# Designing a minibinder against a bacterial YCII-related domain-containing protein

Target sequence: MKITFTFLALVLLLSCQSKVETNTSTVAASPTKAQQIADLKANGFEIFDYYDNDIQDTIIMQKYFLAFLNTGPNRSQDEEEATKIQKGHRAHLGRMYELGYADISGPLEDSLGVTQGITIYNVPNLATADSLVRLDPAVQSGRLVVDIKPLWAGKGFALR

Starting binder sequence: MIDKNKPMPKLEGKDGSIEELTFKQVDNMAEKEFGISPDDEDYDDLLHMAQVKVIDALNKGYLKDPEAFKGLDDDELFELLKELAEAQ

Every structure and outcome here is a computed prediction, untested in the laboratory.

## The binder's loop, strand and second helix

Q: Binder Lys14, in a loop, rests against target Gly44. What does Lys14→Thr do?

A: It is predicted to be harmful, so the starting design remains the incumbent, the best so far. Threonine makes no lasting contact, the binder shifts, and its strand loses backbone hydrogen bonds to target Ser131 and Asn125. Lysine's reach may help steady this edge.

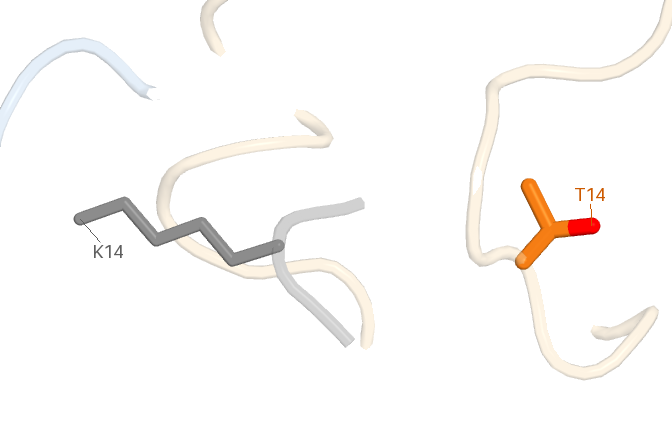
Lys14→Thr, with the old binder laid onto the new pose, the old side chain gray and the new orange; target residues, blue in close-ups, are too distant to appear. The close-ups each come from a single predicted structure, whose polar contacts are dashed; the text follows the consensus of the predictions, so the two can differ.

Q: In helix 2, binder Val52 sits against target Met96, Tyr101 and Leu135. How does Val52→Ala fare?

A: The substitution is predicted to be harmless, with no gain to displace the incumbent. The pose shifts and alanine keeps only Tyr101, suggesting that valine's extra bulk is dispensable.

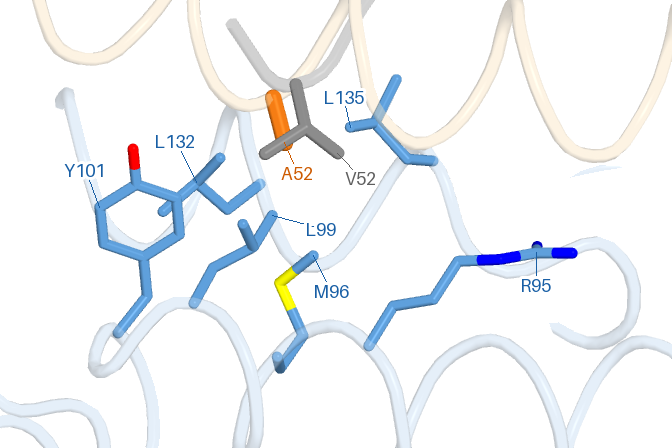
Val52→Ala beside target Met96, Tyr101 and Leu135.

Q: Binder Asn59, further along that helix, hydrogen-bonds to target Thr128. What about Asn59→Val?

A: This variant is predicted to be harmless and is not kept. Valine still touches Thr128, but its side chain cannot hydrogen-bond, so that bond probably contributes little.

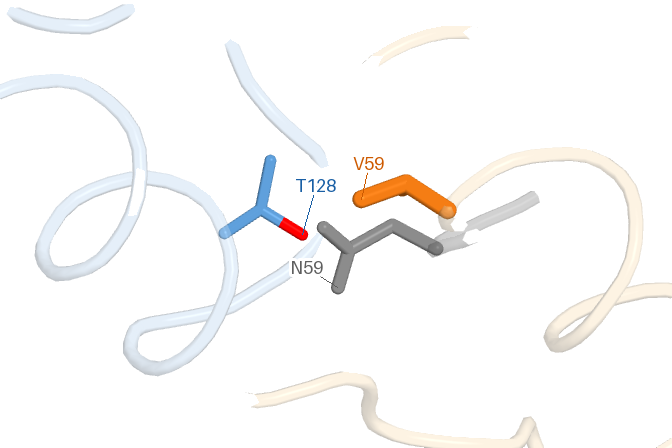
Asn59→Val beside target Thr128.

Q: Binder Glu12, on the strand, lies against target Asn125 and makes a backbone hydrogen bond to it. What follows from Glu12→His?

A: The change is predicted to be harmful. Histidine touches target Asn125 and Ala127, but the bond disappears and the pose moves. The ring may disturb how the backbone sits.

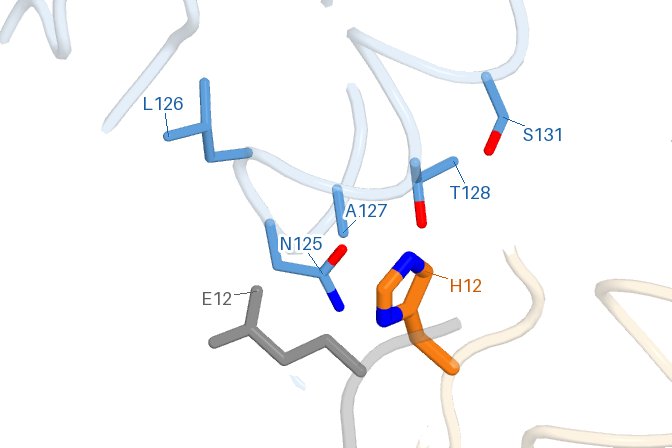
Glu12→His near target Asn125 and Ala127.

## Around target Arg95

Q: Binder His48, in helix 2, hydrogen-bonds to target His92 and Arg95 and nestles against Leu135. What does His48→Met do?

A: It is predicted to be very harmful, and the binder can no longer be placed reliably. Methionine is a poor hydrogen-bonding partner, which probably matters at this partly polar site.

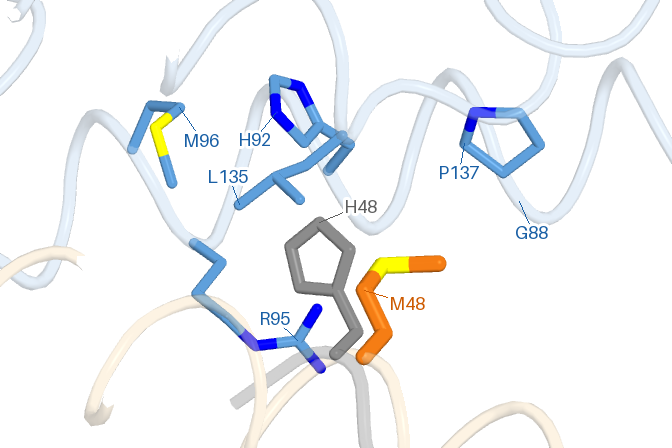
His48→Met among target His92, Arg95 and Leu135.

Q: One turn earlier, binder Asp45 holds target Arg95 through a salt bridge and a backbone hydrogen bond. How does Asp45→Glu compare?

A: Although the charge is unchanged, it is predicted to be harmful. Glutamate only grazes Arg95, perhaps because its extra carbon puts the carboxylate out of position.

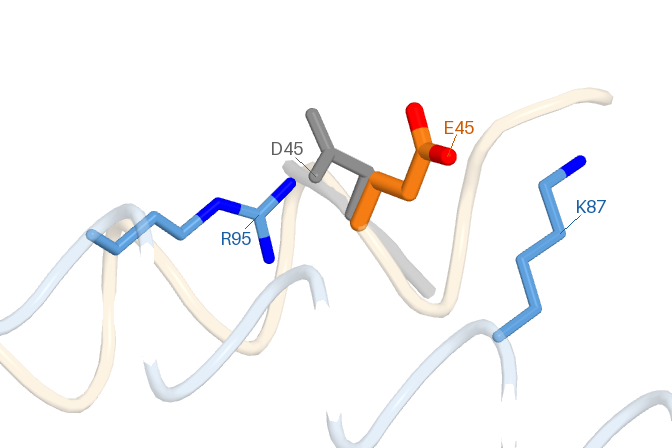
Asp45→Glu near target Lys87 and Arg95.

## The strand and first helix

Q: At binder Glu12, with its backbone bond to target Asn125, what happens with Glu12→Asn?

A: This variant is predicted to be harmful, and its placement is too uncertain to interpret contacts. Like histidine, asparagine lacks glutamate's negative charge, which may contribute.

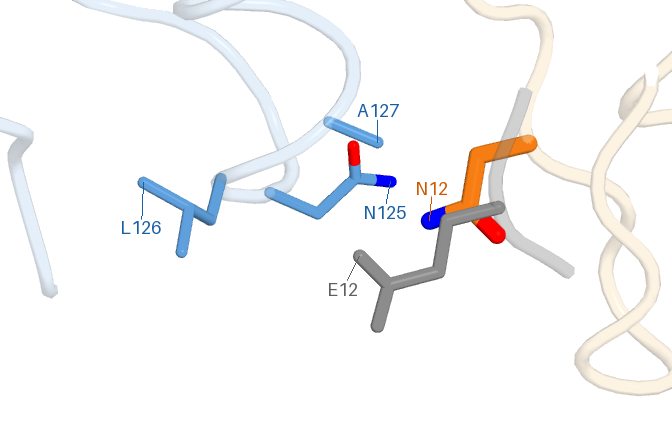
Glu12→Asn near target Asn125, Leu126 and Ala127.

Q: Binder Phe23, in helix 1, leans on target Arg134 and Leu135. What does Phe23→Leu bring?

A: The substitution is predicted to be harmful. Leucine meets target Gln140 instead, and binder Val52 loses touch with target Leu135. A broad aromatic ring may fill this space better.

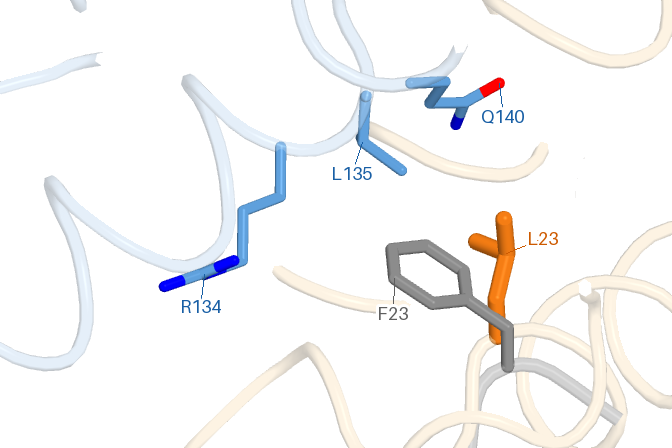
Phe23→Leu near target Arg134, Leu135 and Gln140.

Q: Binder Pro9, on the strand, just brushes target Ser131. What is the effect of Pro9→Tyr?

A: It is predicted to be helpful, and this variant becomes the incumbent. Tyrosine lies against target Ser131 and Leu135, while binder Met8 and Lys10 gain contact with target Arg134 and Ala127, respectively. Covering more of the target helix plausibly outweighs the losses, which include binder Glu12's backbone bond.

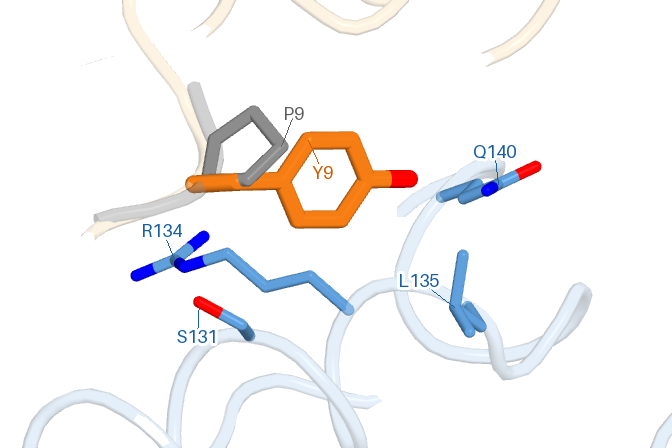
Pro9→Tyr beside target Ser131, Arg134 and Leu135.

## Along helix 2

Q: Binder Asn59 now touches target Thr128 without a hydrogen bond. How does Asn59→Ser fare?

A: The change is predicted to be very helpful and joins Tyr9 in the new incumbent. Serine hardly reaches Thr128, but binder Ile55 settles against target Ser131 and Leu132, and binder Asp45 regains its backbone bond to target Arg95. A side chain smaller than asparagine or valine may let the helix seat better.

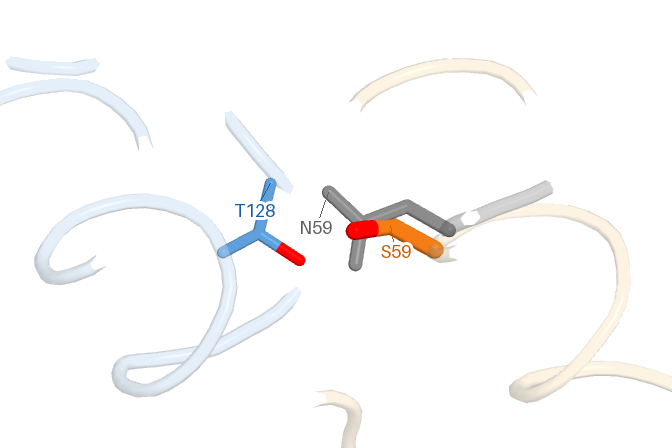
Asn59→Ser beside target Thr128.

Q: Binder Ile55 covers target Ser131 and Leu132. What does Ile55→Asp do?

A: It is predicted to be very harmful. Aspartate scarcely contacts either residue, and binder Asp45's backbone bond is lost. A charge probably suits this largely nonpolar patch poorly.

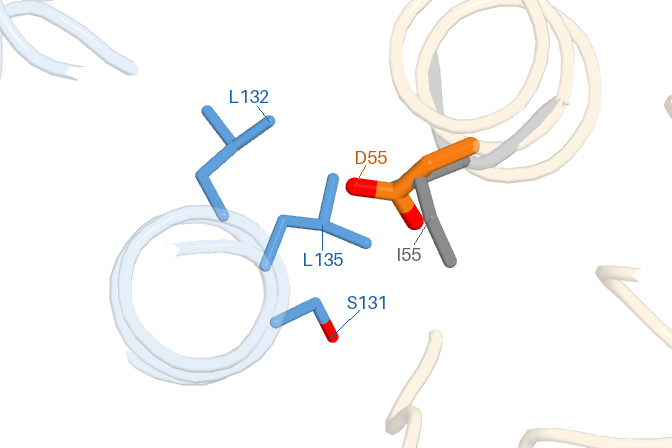
Ile55→Asp facing target Ser131, Leu132 and Leu135.

Q: Binder His48 both presses on and hydrogen-bonds to target His92 and Arg95, and also touches Leu135. What about His48→Asn?

A: This variant is predicted to be harmful. Asparagine keeps those hydrogen bonds and adds a bond to target Leu135's backbone, but loses the ring's close packing. Together with the methionine result, this suggests the site needs both polarity and bulk.

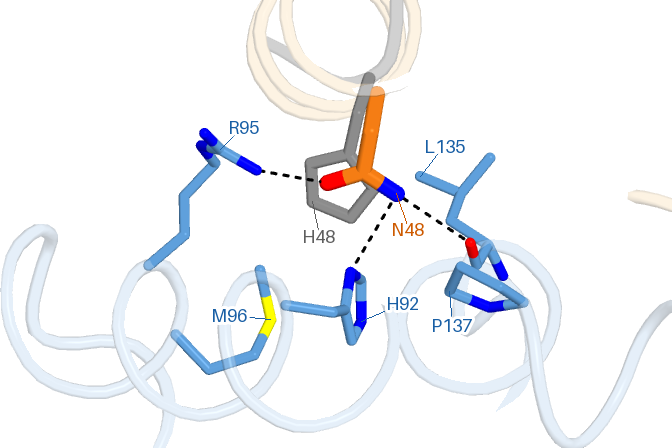
His48→Asn among target His92, Arg95 and Leu135.

Q: Binder Leu63 lies against the target's loop residues Gly44 and Pro124. What comes of Leu63→Phe?

A: It is predicted to be harmless, and the incumbent stands. Phenylalanine keeps Gly44 and trades Pro124 for target Asn43, apparently an even exchange.

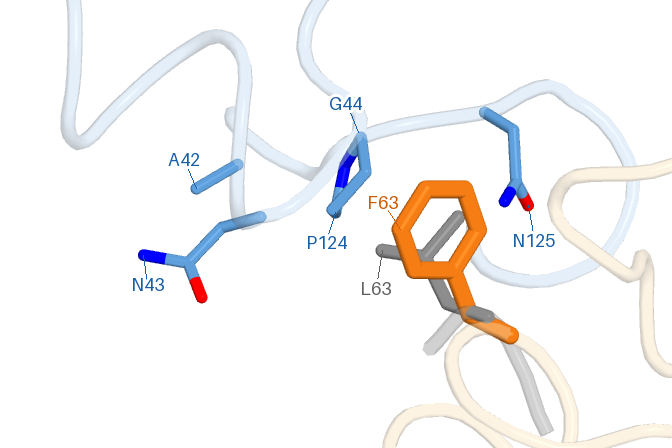
Leu63→Phe near target Asn43, Gly44 and Pro124.

## The strand and both helices

Q: Binder Met8, on the strand, rests on target Arg134. What does Met8→Tyr change?

A: The substitution is predicted to be helpful, so the incumbent now carries Tyr8, Tyr9 and Ser59. Tyrosine keeps the contact and adds a hydrogen bond to Arg134's backbone, the likely source of the gain.

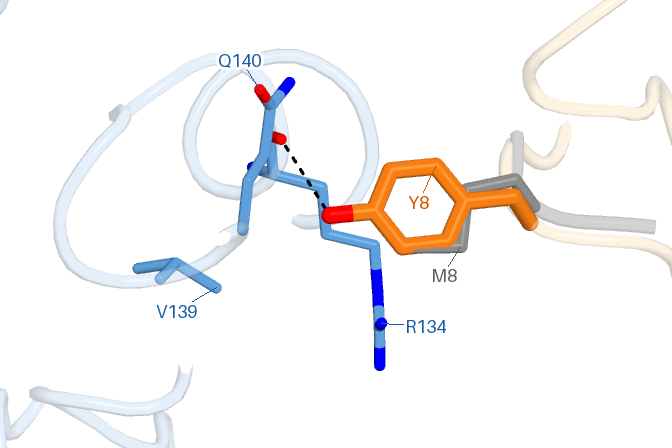
Met8→Tyr near target Arg134, Val139 and Gln140.

Q: Binder Phe23 now sits against target Gln140. How does Phe23→Tyr compare?

A: It is predicted to be harmless but is not adopted. Tyrosine only skims Gln140, so retaining the ring, which leucine lacked, may matter more than this contact.

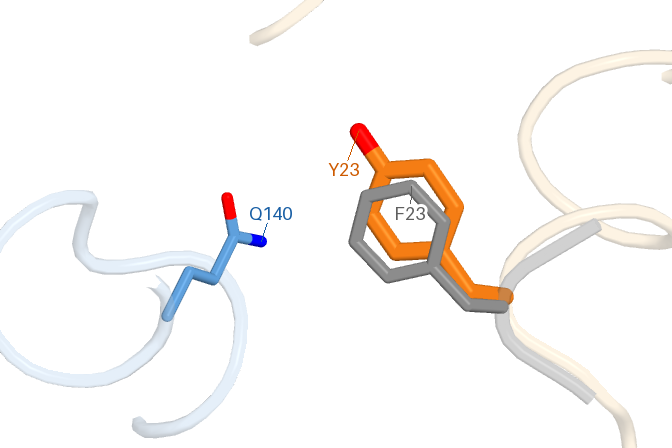
Phe23→Tyr beside target Gln140.

Q: In this incumbent, binder Glu12 again has its backbone bond to target Asn125. What does Glu12→Val do?

A: The change is predicted to be very harmful. Valine touches target Asn125 and Ala127, but the bond goes, as does binder Lys10's contact with Ala127. As with histidine and asparagine, removing glutamate may unsettle the strand, although the contacts do not show how.

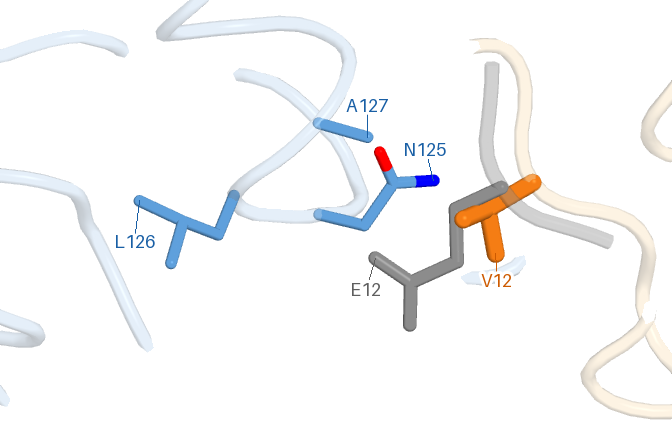
Glu12→Val near target Asn125 and Ala127.

Q: Its strand neighbor, binder Leu11, makes only glancing contact with target Ala127. What about Leu11→Gln?

A: This variant is predicted to be very harmful. Glutamine's contact is just as faint, yet binder Tyr8 and Glu12 lose their hydrogen bonds and Tyr9 leaves target Leu135. Leucine may support the strand from within the binder.

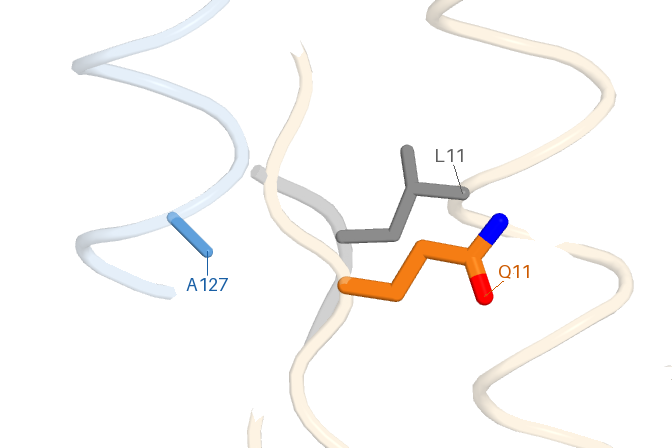
Leu11→Gln near target Ala127.

Q: Binder Val52 still meets target Met96, Tyr101 and Leu135. What does Val52→Ala do in the current incumbent?

A: It is again predicted to be harmless, and valine stays. Alanine touches the patch only lightly, while binder Ile55 picks up target Leu135, perhaps compensating.

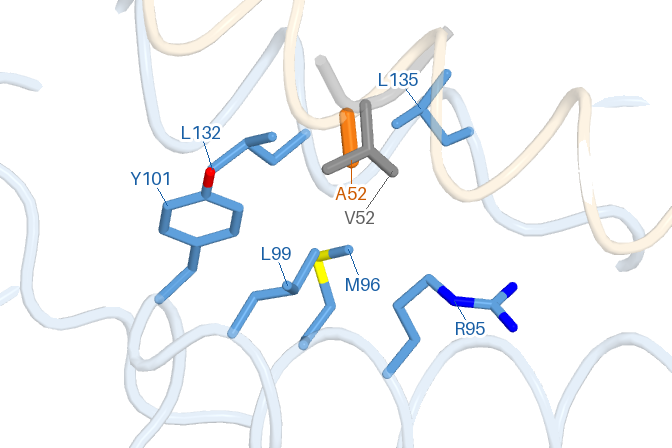
Val52→Ala facing target Met96, Leu99, Tyr101, Leu132 and Leu135.

## The whole interface

The best design combines Met8→Tyr, Pro9→Tyr and Asn59→Ser. It is predicted to be a large improvement on the start, with a confidently modelled interface.

Final binder sequence: MIDKNKPYYKLEGKDGSIEELTFKQVDNMAEKEFGISPDDEDYDDLLHMAQVKVIDALSKGYLKDPEAFKGLDDDELFELLKELAEAQ

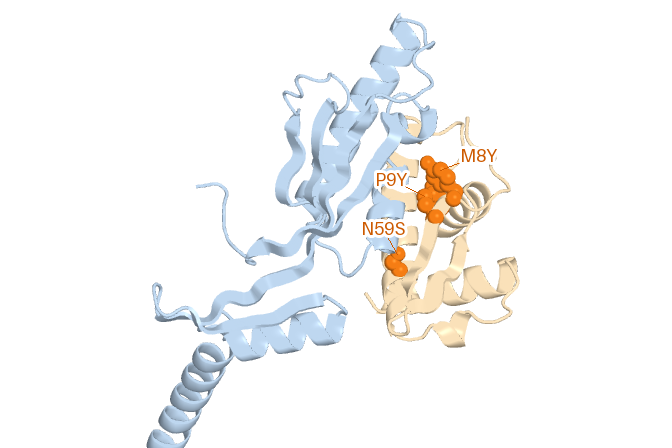
The final complex, with the target pale blue, the binder pale orange and the side chains that differ from the start as orange spheres.

On helix 2, the predictions favor the short, acidic Asp45 against target Arg95, and His48, whose ring both packs and hydrogen-bonds at target His92 and Arg95. They favor nonpolar Ile55 over target Ser131 and Leu132, and a small serine at position 59 opposite target Thr128. Binder Asp44 and Asp56 pair with target Lys84 and Tyr101, respectively, but were never varied.

On the strand, they favor tyrosines at positions 8 and 9 against target Ser131, Arg134 and Leu135, backed by nonpolar Leu11 and by Glu12 beside target Asn125. Position 23 seems to prefer an aromatic ring, while position 52 accepts alanine and position 63 phenylalanine.

The predictions argue against putting an acid at position 55, lengthening Asp45, making Leu11 polar, shortening Lys14, or replacing Glu12 or His48 with any of the residues tried.